# A nanobody interface with the putative methyltransferase YcgJ

Target, YcgJ (possibly a single domain of the protein): MQQPALVAQQFGNTASAYLTSAVHAQGADLTALRDIAANLTGSSKRPVVLDLGCGAGHASFAVAPVAQSVTAFDLAPEMLAVVAGAAQERGLERIVTQQGNVANLPFADASFCMVMTRFSAHHWFDVPAALQEVKRVLKPGGVLVVIDITAPESPLHDTTLQAVELLRDGSHVRDYRASEWLRMLAEAGFAGERVDGWKLDMQFDEWTARMRTPAERVTAIRSLLRGAPQETRDYFAVREEETFTIDSTMFRACLKQ

Starting nanobody: QVQLQESGGGLVQAGGSLRLSCAASGNLDYVYRMGWYRQAPGKEREFVAGIFRSGSTLYADSVKGRFTISRDNAKNTVYLQMNSLKPEDTAVYYCAVFKDFGGGYDSGYFYWGQGTQVTVSS

This is the structural model for those sequences.
């Protein structure tokens, strides 16, 4: 089944709004990563890039055309086998894979022009420890880019989001608020800024099915969303158990002197 | 949800051949790769062979030239032809499906079969 047909099947003849929201948001952040990497190149060199928590490799694939090299780094060796094969299939010769833990990077000091992480940090046990390793492996003048799901600043909405995410996915640690990201970056010695953000539209049935969420937890998530205060339902655009939205945010950070 | 049914394991003498099959059923939307992993006792699960939605194939170095992965799209079934088997190929072989959700905030997800034992005697 082709992607447009799948979307149309799911939402009928109104699929253009959902397709634009979900697909565009995913594409816009990847385009932004590539643009940042391209702007780091001088007239004679492409950047050396690290992709922390690379998952299926989409950030690595997006950046590889403008990079000297991309190291796709992940804890899961099964995932790195997917990335290596996909890089070969796509003809992306400059992607290498490396297994490891974000809190203990197997790289020399000042090895990378750019470190990026996309939709991974909400699984990390110790973000401050990972940020210290990022600081260590970045070259002078290098940049860190973080893209992740972020919680709203309101404790009411924040609490609802964390509960729903944990029920859906037992490996969830935290969707940090933008204020928490900026604080952690500052405490690690970065000058960080929020540079962009997107709403992500979630189709409830696909979203829970992707994680194989147990039936009891699916019921609990529906109960929480249905029973949430109106301002919370409005914030997440909860639509009758079928769709809702969450936020993602892009941060750019450079080392302070 | 994806269901995977493996078959074709067994006991074989070194130098022999086996053919593994894995039939996939259920929701196959977003399937990017199907393939095989294996796990010997006391060792980590390792990649063996995969076939992408495009038809491209990938093999672990340890099995290149001896193993061939193929697919029957009408049956949603992948096969692993294992030739020139060695005692070190002894393992439980798992069929695996990887779904790629198009670069969204989920990385993708593996679905695993229950495994089929392959034992290669010397």
């Amino acid at each position: 089944m082709q992607q447009p047909a799948l979307v149309a099947q799911q939402f009928g003849n109104t699929a253009s709004a959902y397709l634009t929201s979900a697909v565009h948001a995913q594409g816009a952040d990847l385009t932004a990563l590539r643009d940042i990497a391209a702007n780091l190149t001088g007239s004679s060199k492409r950047p050396v890039v690290l992709d922390l928590g690379c998952g299926a490799g989409h950030a690595s694939f997006a950046v590889a055309p403008v990079a000297q090299s991309v190291t796709a780094f992940d804890l899961a060796p099964e995932m790195l086998a997917v990335v290596a094969g996909a890089a070969q299939e796509r003809g992306l010769e400059r992607i290498v894979t490396q297994q490891g833990n974000v809190a203990n990077l197997p790289f020399a000091d000042a090895s990378f022009c750019m470190v990026m992480t996309r939709f991974s940090a909400h699984h990390w046990f110790d973000v401050p420890a990972a940020l210290q390793e990022v600081k260590r492996v970045l070259k002078p003048g290098g940049v860190l880019v973080v893209i992740d799901i972020t919680a709203p600043e309101s404790p009411l909405h924040d609490t609802t989001l964390q509960a729903v995410e944990l029920l859906r996915d037992g490996s969830h640690v935290r969707d940090y608020r933008a204020s928490e990201w900026l604080r952690m970056l500052a405490e690690a010695g970065f000058a960080g800024e929020r540079v962009d953000g997107w709403k992500l539209d979630m189709q409830f049935d696909e979203w829970t099915a992707r994680m194989r969420t147990p039936a009891e937890r699916v019921t609990a998530i529906r109960s929480l969303l249905r029973g949430a205060p109106q301002e919370t339902r409005d914030y997440f655009a909860v639509r009758e158990e079928e769709t809702f939205t969450i936020d993602s945010t892009m941060f750019r950070a450079c080392l302070k002197q | 949800q994806v269901q995977l049914q493996e078959s074709g394991g067994g006991l074989v003498q070194a130098g022999g051949s086996l053919r593994l099959s894995c039939a996939a059923s259920g929701n196959l939307d977003y399937v990017y790769r199907m393939g095989w992993y294996r796990q010997a006792p006391g060792k980590e699960r390792e990649f063996v062979a995969g076939i992408f939605r495009s038809g491209s194939t990938l093999y672990a170095d340890s099995v290149k030239g001896r193993f061939t992965i193929s697919r029957d799209n009408a049956k949603n079934t992948v096969y692993l032809q294992m030739n020139s088997l060695k005692p070190e190929d002894t393992a439980v072989y798992y069929c695996a499906v990887f779904k790629d959700f198009g670069g969204g905030y989920d990385s993708g997800y593996f679905y695993w079969g229950q495994g089929t034992q392959v034992t290669v005697s010397s």

The nanobody's framework, CDR1 and CDR2 lay along a target helix that included E78, A81, V82, G85 and E89. CDR3 reached further, placing binder Y105 among hydrophobic target residues and binder D106 in salt bridges with target R168 and R210. Target H58, R118 and R212 also met this loop.

All structures and binding effects described here were computed, and none was measured. Residues are numbered sequentially along each chain, without an antibody numbering scheme. Each mutant was made from the running best and compared with it, and mutations always refer to the binder.

## The CDR3 flank and CDR1

Y111K replaced a CDR3 tyrosine that packed against target R212. In this model, it appeared to leave the binder worse at binding the target, and it was dropped. The mutant could not be placed reliably, so its contacts were unknown. Exchanging an aromatic ring for a positive charge beside an arginine was plausibly unfavorable.

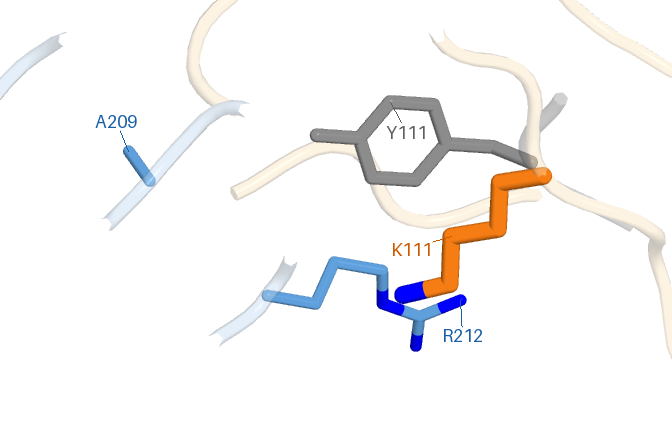
Y111K overlaid on the earlier pose near target A209 and R212, with the old side chain gray, the new one orange and target residues blue. The close-ups each come from a single predicted structure, whose polar contacts are dashed; a bond that most other predictions lack is treated as absent in the text.

L58M and F110R were made together. L58, in CDR2, had rested on target G85, and F110, in CDR3, had covered target E78, M79 and V82. The pair severely compromised predicted affinity and was discarded. No dependable pose emerged. Arginine seemed a poor match for the largely nonpolar patch under F110, but the two mutations were not separated.

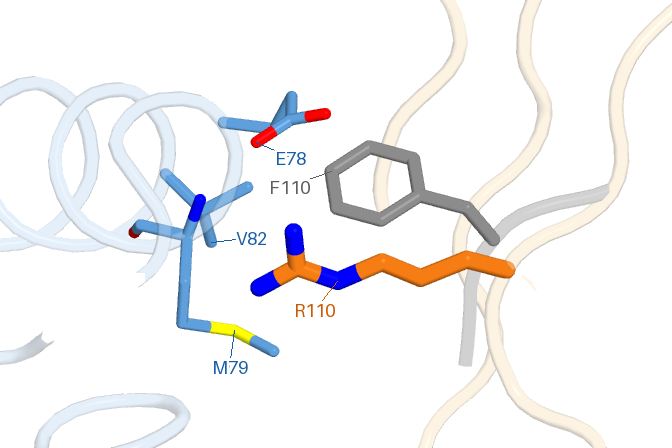
F110R overlaid on the earlier pose, with target E78, M79 and V82.

D29F altered a CDR1 aspartate that had no persistent target contact. Per the model, it probably impaired recognition of the target greatly, and the starting design remained the running best. The pose was again uncertain, and the contacts offered no explanation.

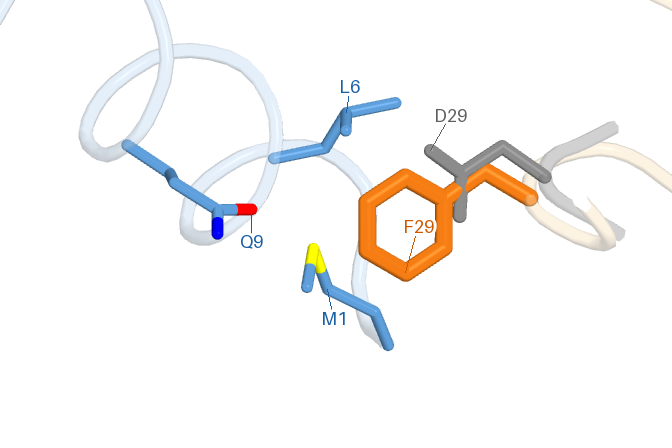
D29F overlaid on the earlier pose, with target M1, L6 and Q9.

Y32L replaced a CDR1 tyrosine that packed on target A86 and hydrogen-bonded to E89. In this model, the mutant appeared better at binding the target, and it became the running best. The leucine only grazed target V82, but the pose shifted. Binder Y109 gained a hydrogen bond to target R168 and packing on M211, and binder Y111 bonded to the target R210 backbone, while binder Y105 lost its packing on target W207. The benefit may have come from this reseating of CDR3.

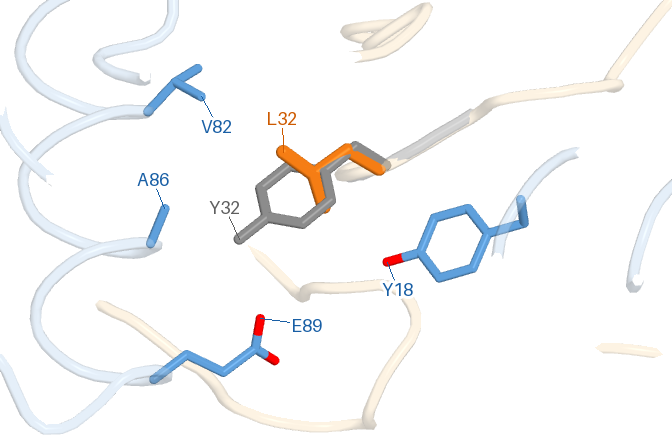
Y32L with target Y18, V82, A86 and E89.

## The CDR3 tip and the helix-facing residues

F101Y and G103Q were combined in CDR3, where F101 packed on target R210 and the G103 backbone hydrogen-bonded to target R118. Together they boosted predicted affinity, and both were carried forward. Those two contacts persisted, and Q103 added packing on target L30 and H58, although binder Y105 lost a hydrogen bond to target E165. This mutant could not show which mutation was responsible.

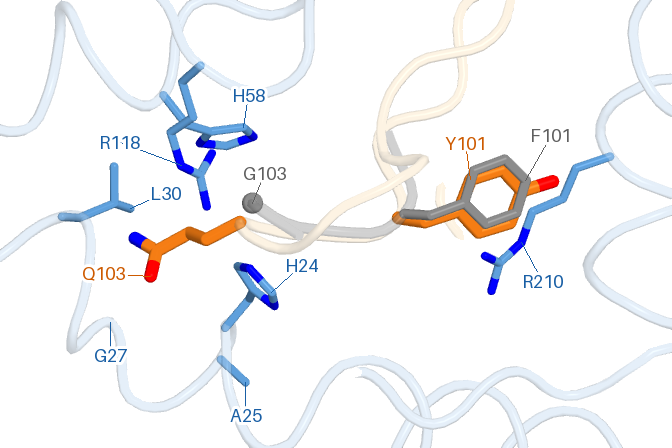
G103Q and F101Y with target H24, A25, G27, L30, H58, R118 and R210.

R33W changed a CDR1 arginine that lay against target V82. Per the model, it probably enhanced recognition of the target, and it was kept. The tryptophan covered both A81 and V82, a nonpolar helix surface that presumably preferred an uncharged partner. Elsewhere, binder S56 gained a hydrogen bond to target E89 and binder Q1 met target R212, while binder T57 lost its backbone bond to target Q88.

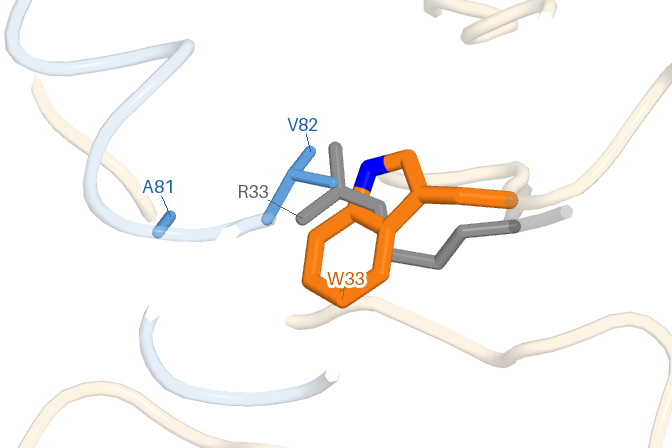
R33W with target A81 and V82.

R53W replaced a CDR2 arginine with no lasting target contact. In this model, it appeared to leave binding no better or worse, and it was not adopted. The tryptophan reached target A15, a peripheral contact that seemed to add little.

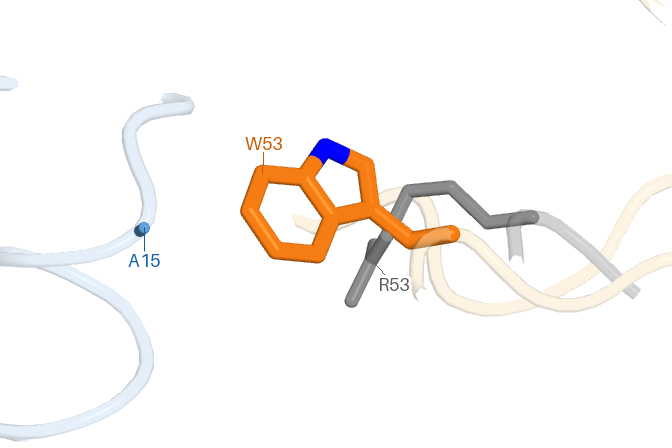
R53W with target A15.

D29S returned to the CDR1 aspartate that lacked a stable partner on the target. The mutation spared predicted affinity, and the running best was unchanged. Serine made no regular contact either. The aspartate thus seemed dispensable, and the earlier result may have reflected phenylalanine's bulk or hydrophobicity, although the backgrounds differed.

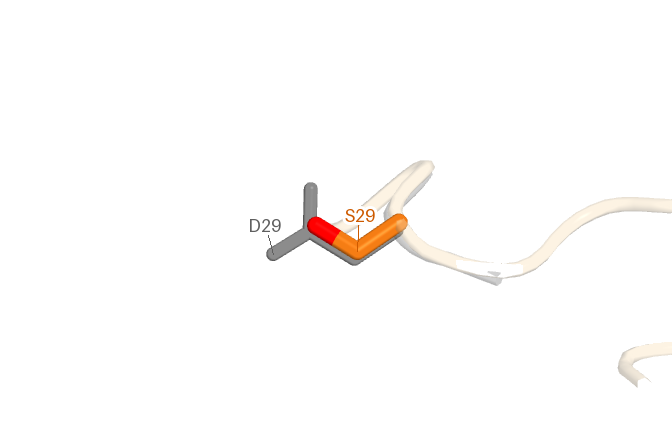
D29S, with no target residue close enough to be drawn.

Y101E replaced the CDR3 ring lying on target R210. Per the model, it probably impaired recognition of the target, and it was rejected. The glutamate packed on R210 and formed a salt bridge with it. However, binder Q1 and V2 lost their contacts with target R212, and binder Y109 lost its bond to target R168. The ion pair and a few new contacts elsewhere apparently did not compensate.

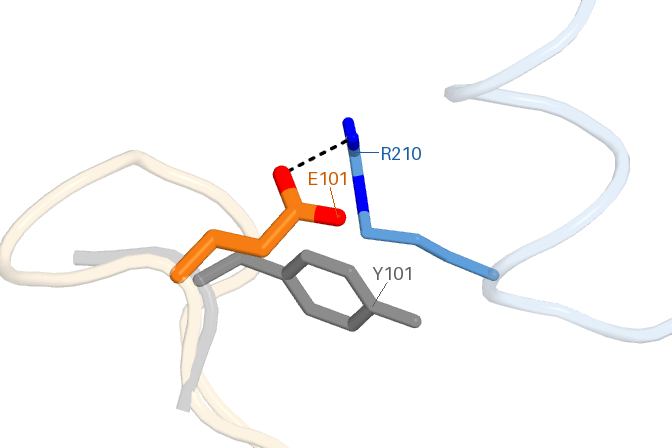
Y101E with target R210, the old binder being overlaid on the new pose.

Y101D put a shorter acid in place of the same tyrosine on target R210. In this model, it appeared to weaken binding, so Y101 stayed. Aspartate formed the salt bridge without the packing, and the pose moved. Binder D106 came near the like-charged target D169, binder G102 lost its backbone bond to target H58, and binder Q103 left target L30. The two acids suggested that R210, already paired with binder D106, was better served by an aromatic face than by another negative charge.

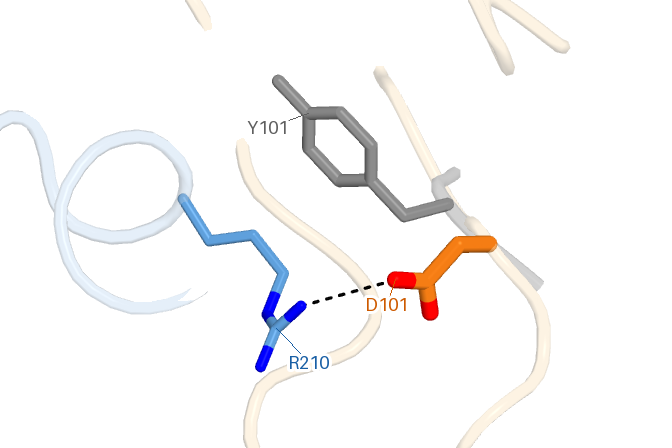
Y101D with target R210.

W33M exchanged the CDR1 tryptophan on target A81 and V82 for a slimmer side chain. The mutation boosted predicted affinity and entered the running best. Methionine touched only V82, but binder F52 moved from target A86 onto V82, binder S54 gained a backbone bond to target E89, and binder D100 packed on target H58. Binder Q1 and V2 lost contact with target R212. Methionine probably kept the nonpolar advantage over arginine while letting its neighbors settle more closely.

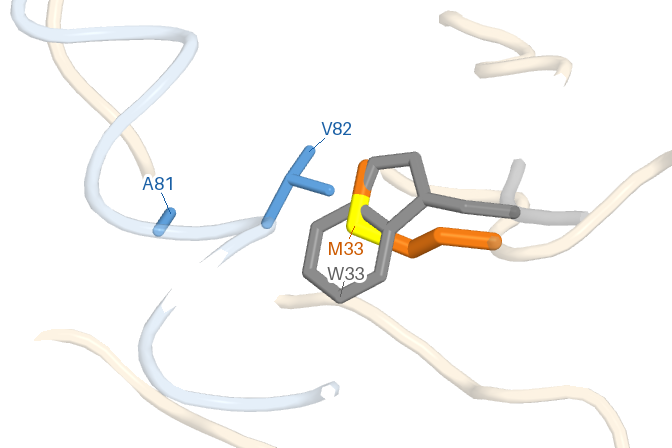
W33M with target A81 and V82.

## CDR3 near target H58

D100R reversed the charge of a CDR3 residue that packed on and hydrogen-bonded to target H58. Per the model, it probably impaired recognition severely, and it was discarded. Arginine still touched H58 but lacked the hydrogen bond and sat close to target R90, while binder Y105 lost contact with target I246. The missing bond and charge repulsion were likely causes.

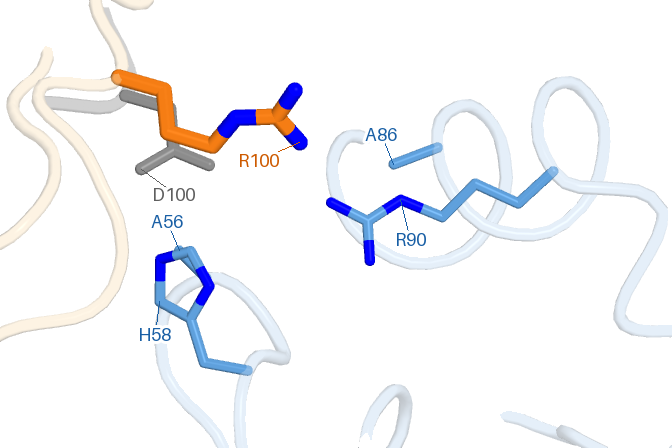
D100R with target A56, H58, A86 and R90.

L32Y and Q103G together restored two starting residues. L32 had lightly brushed target V82, A86 and E89, while Q103 packed on target L30 and H58 and bonded through its backbone to R118. In this model, the pair appeared to leave binding about the same, and neither was retained. Y32 packed on V82 and A86 and regained its bond to E89, and G103 kept only the R118 bond. Binder S54 and G102 lost their backbone bonds to the target. The earlier advantage of leucine may have depended on the surrounding sequence.

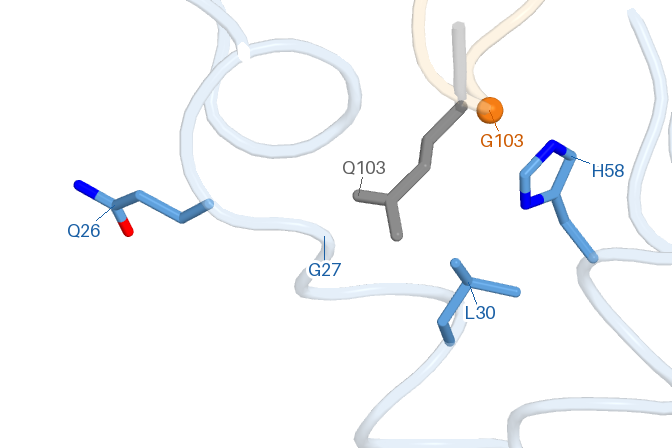
Q103G from the double mutant, with target Q26, G27, L30 and H58.

Q103S shortened the glutamine that touched target L30 and H58. The mutation spared predicted affinity but was not taken forward. Serine kept the H58 contact and the backbone bond to target R118, suggesting that reaching L30 mattered little.

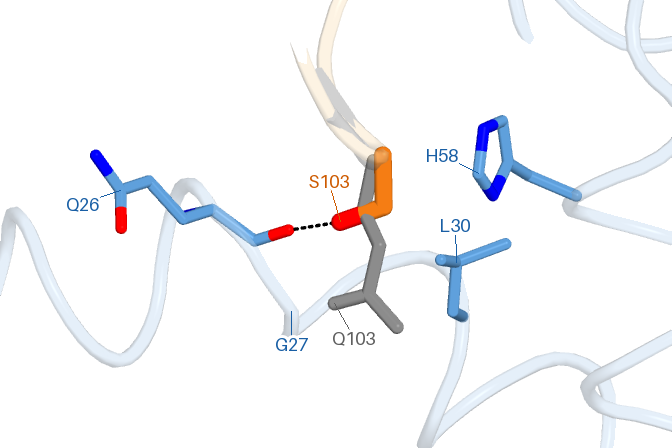
Q103S with target Q26, G27, L30 and H58.

## The arginine-rich edge, CDR3 and CDR2

Y109T replaced a CDR3 tyrosine that hydrogen-bonded to target R168 and packed on R210 and M211. Per the model, it probably left recognition intact, and the running best stood. Threonine bonded to the R210 backbone instead. Binder Y105 lost target L200 but gained H122 and E165, and binder D100 lost its packing on target H58. These exchanges may have balanced out.

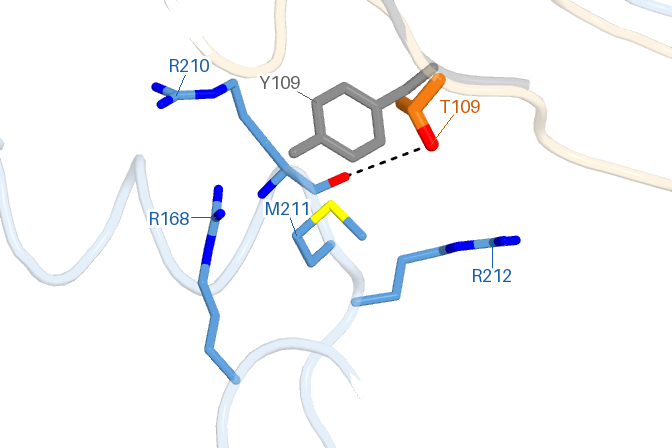
Y109T with target R168, R210, M211 and R212.

Q103G, made alone, removed the side chain lying on target L30 and H58. In this model, binding appeared no better or worse, and Q103 was left in place. The backbone bond to target R118 survived, as it had with every residue tried here. This hinted that F101Y had supplied the earlier joint gain, although that mutation was never tested alone.

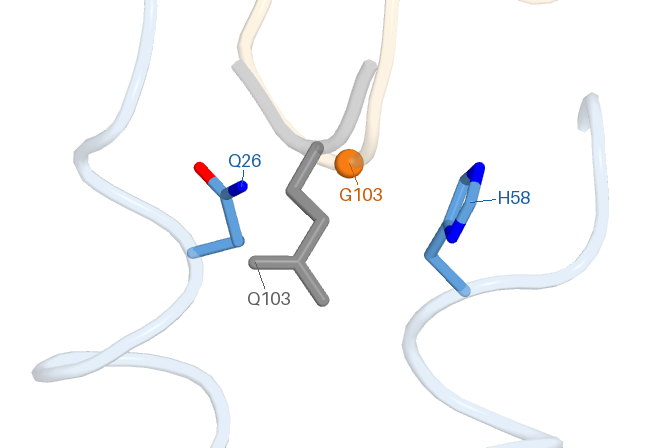
Q103G with target Q26 and H58, the old binder being overlaid on the new pose.

F52M and Y111F were paired. F52, in CDR2, had packed on target V82, G85 and E89, and Y111, in CDR3, on target R212. The mutations spared predicted affinity and were not adopted. M52 covered G85, A86 and E89, F111 stayed on R212, and binder L58 gained contact with G85. Together with Y111K, this suggested that the ring at position 111 mattered more than its hydroxyl.

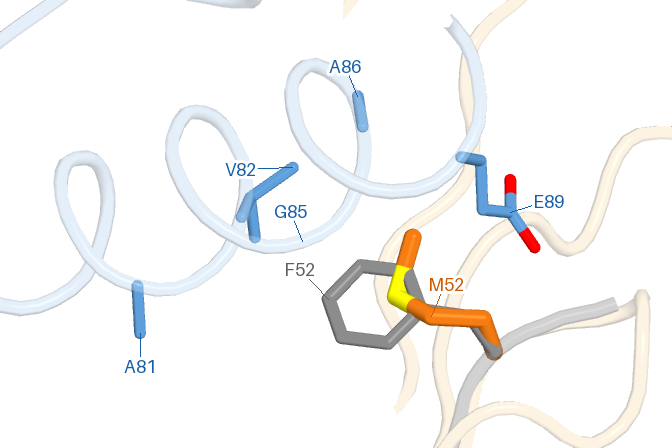
F52M with target A81, V82, G85, A86 and E89.

## The interface as a whole

The best design overall was the one reached with W33M, which differed from the start by Y32L, R33M, F101Y and G103Q. It was predicted to bind far better than the starting nanobody, and its interface was modelled with confidence.

Final nanobody: QVQLQESGGGLVQAGGSLRLSCAASGNLDYVLMMGWYRQAPGKEREFVAGIFRSGSTLYADSVKGRFTISRDNAKNTVYLQMNSLKPEDTAVYYCAVFKDYGQGYDSGYFYWGQGTQVTVSS

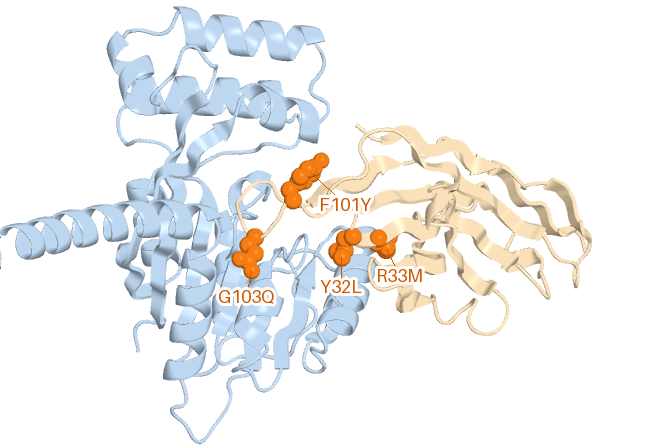
The whole final complex, with the target pale blue, the binder pale orange and side chains that differ from the start shown as orange spheres.

Along the target helix, the predictions favored nonpolar coverage of A81 and V82. Methionine did best at binder position 33, alongside binder F47, F52, F98 and F110, while binder S54 and S56 hydrogen-bonded to target E89. In CDR3, they favored aspartate at position 100 against target H58, and aromatic rings at 101 and 111 against target R210 and R212. Binder Y105, set among target F119, I149, L200, M202 and I246, and binder D106, bridging target R168 and R210, also carried the modelled interface, but neither was mutated.

Positions 53, 103 and 109 tolerated the changes tried, with position 103 seeming to contribute mainly through its backbone. The predictions disfavored arginine at 100, lysine at 111, acids at 101 despite their salt bridges, phenylalanine at 29, and the combination of L58M with F110R.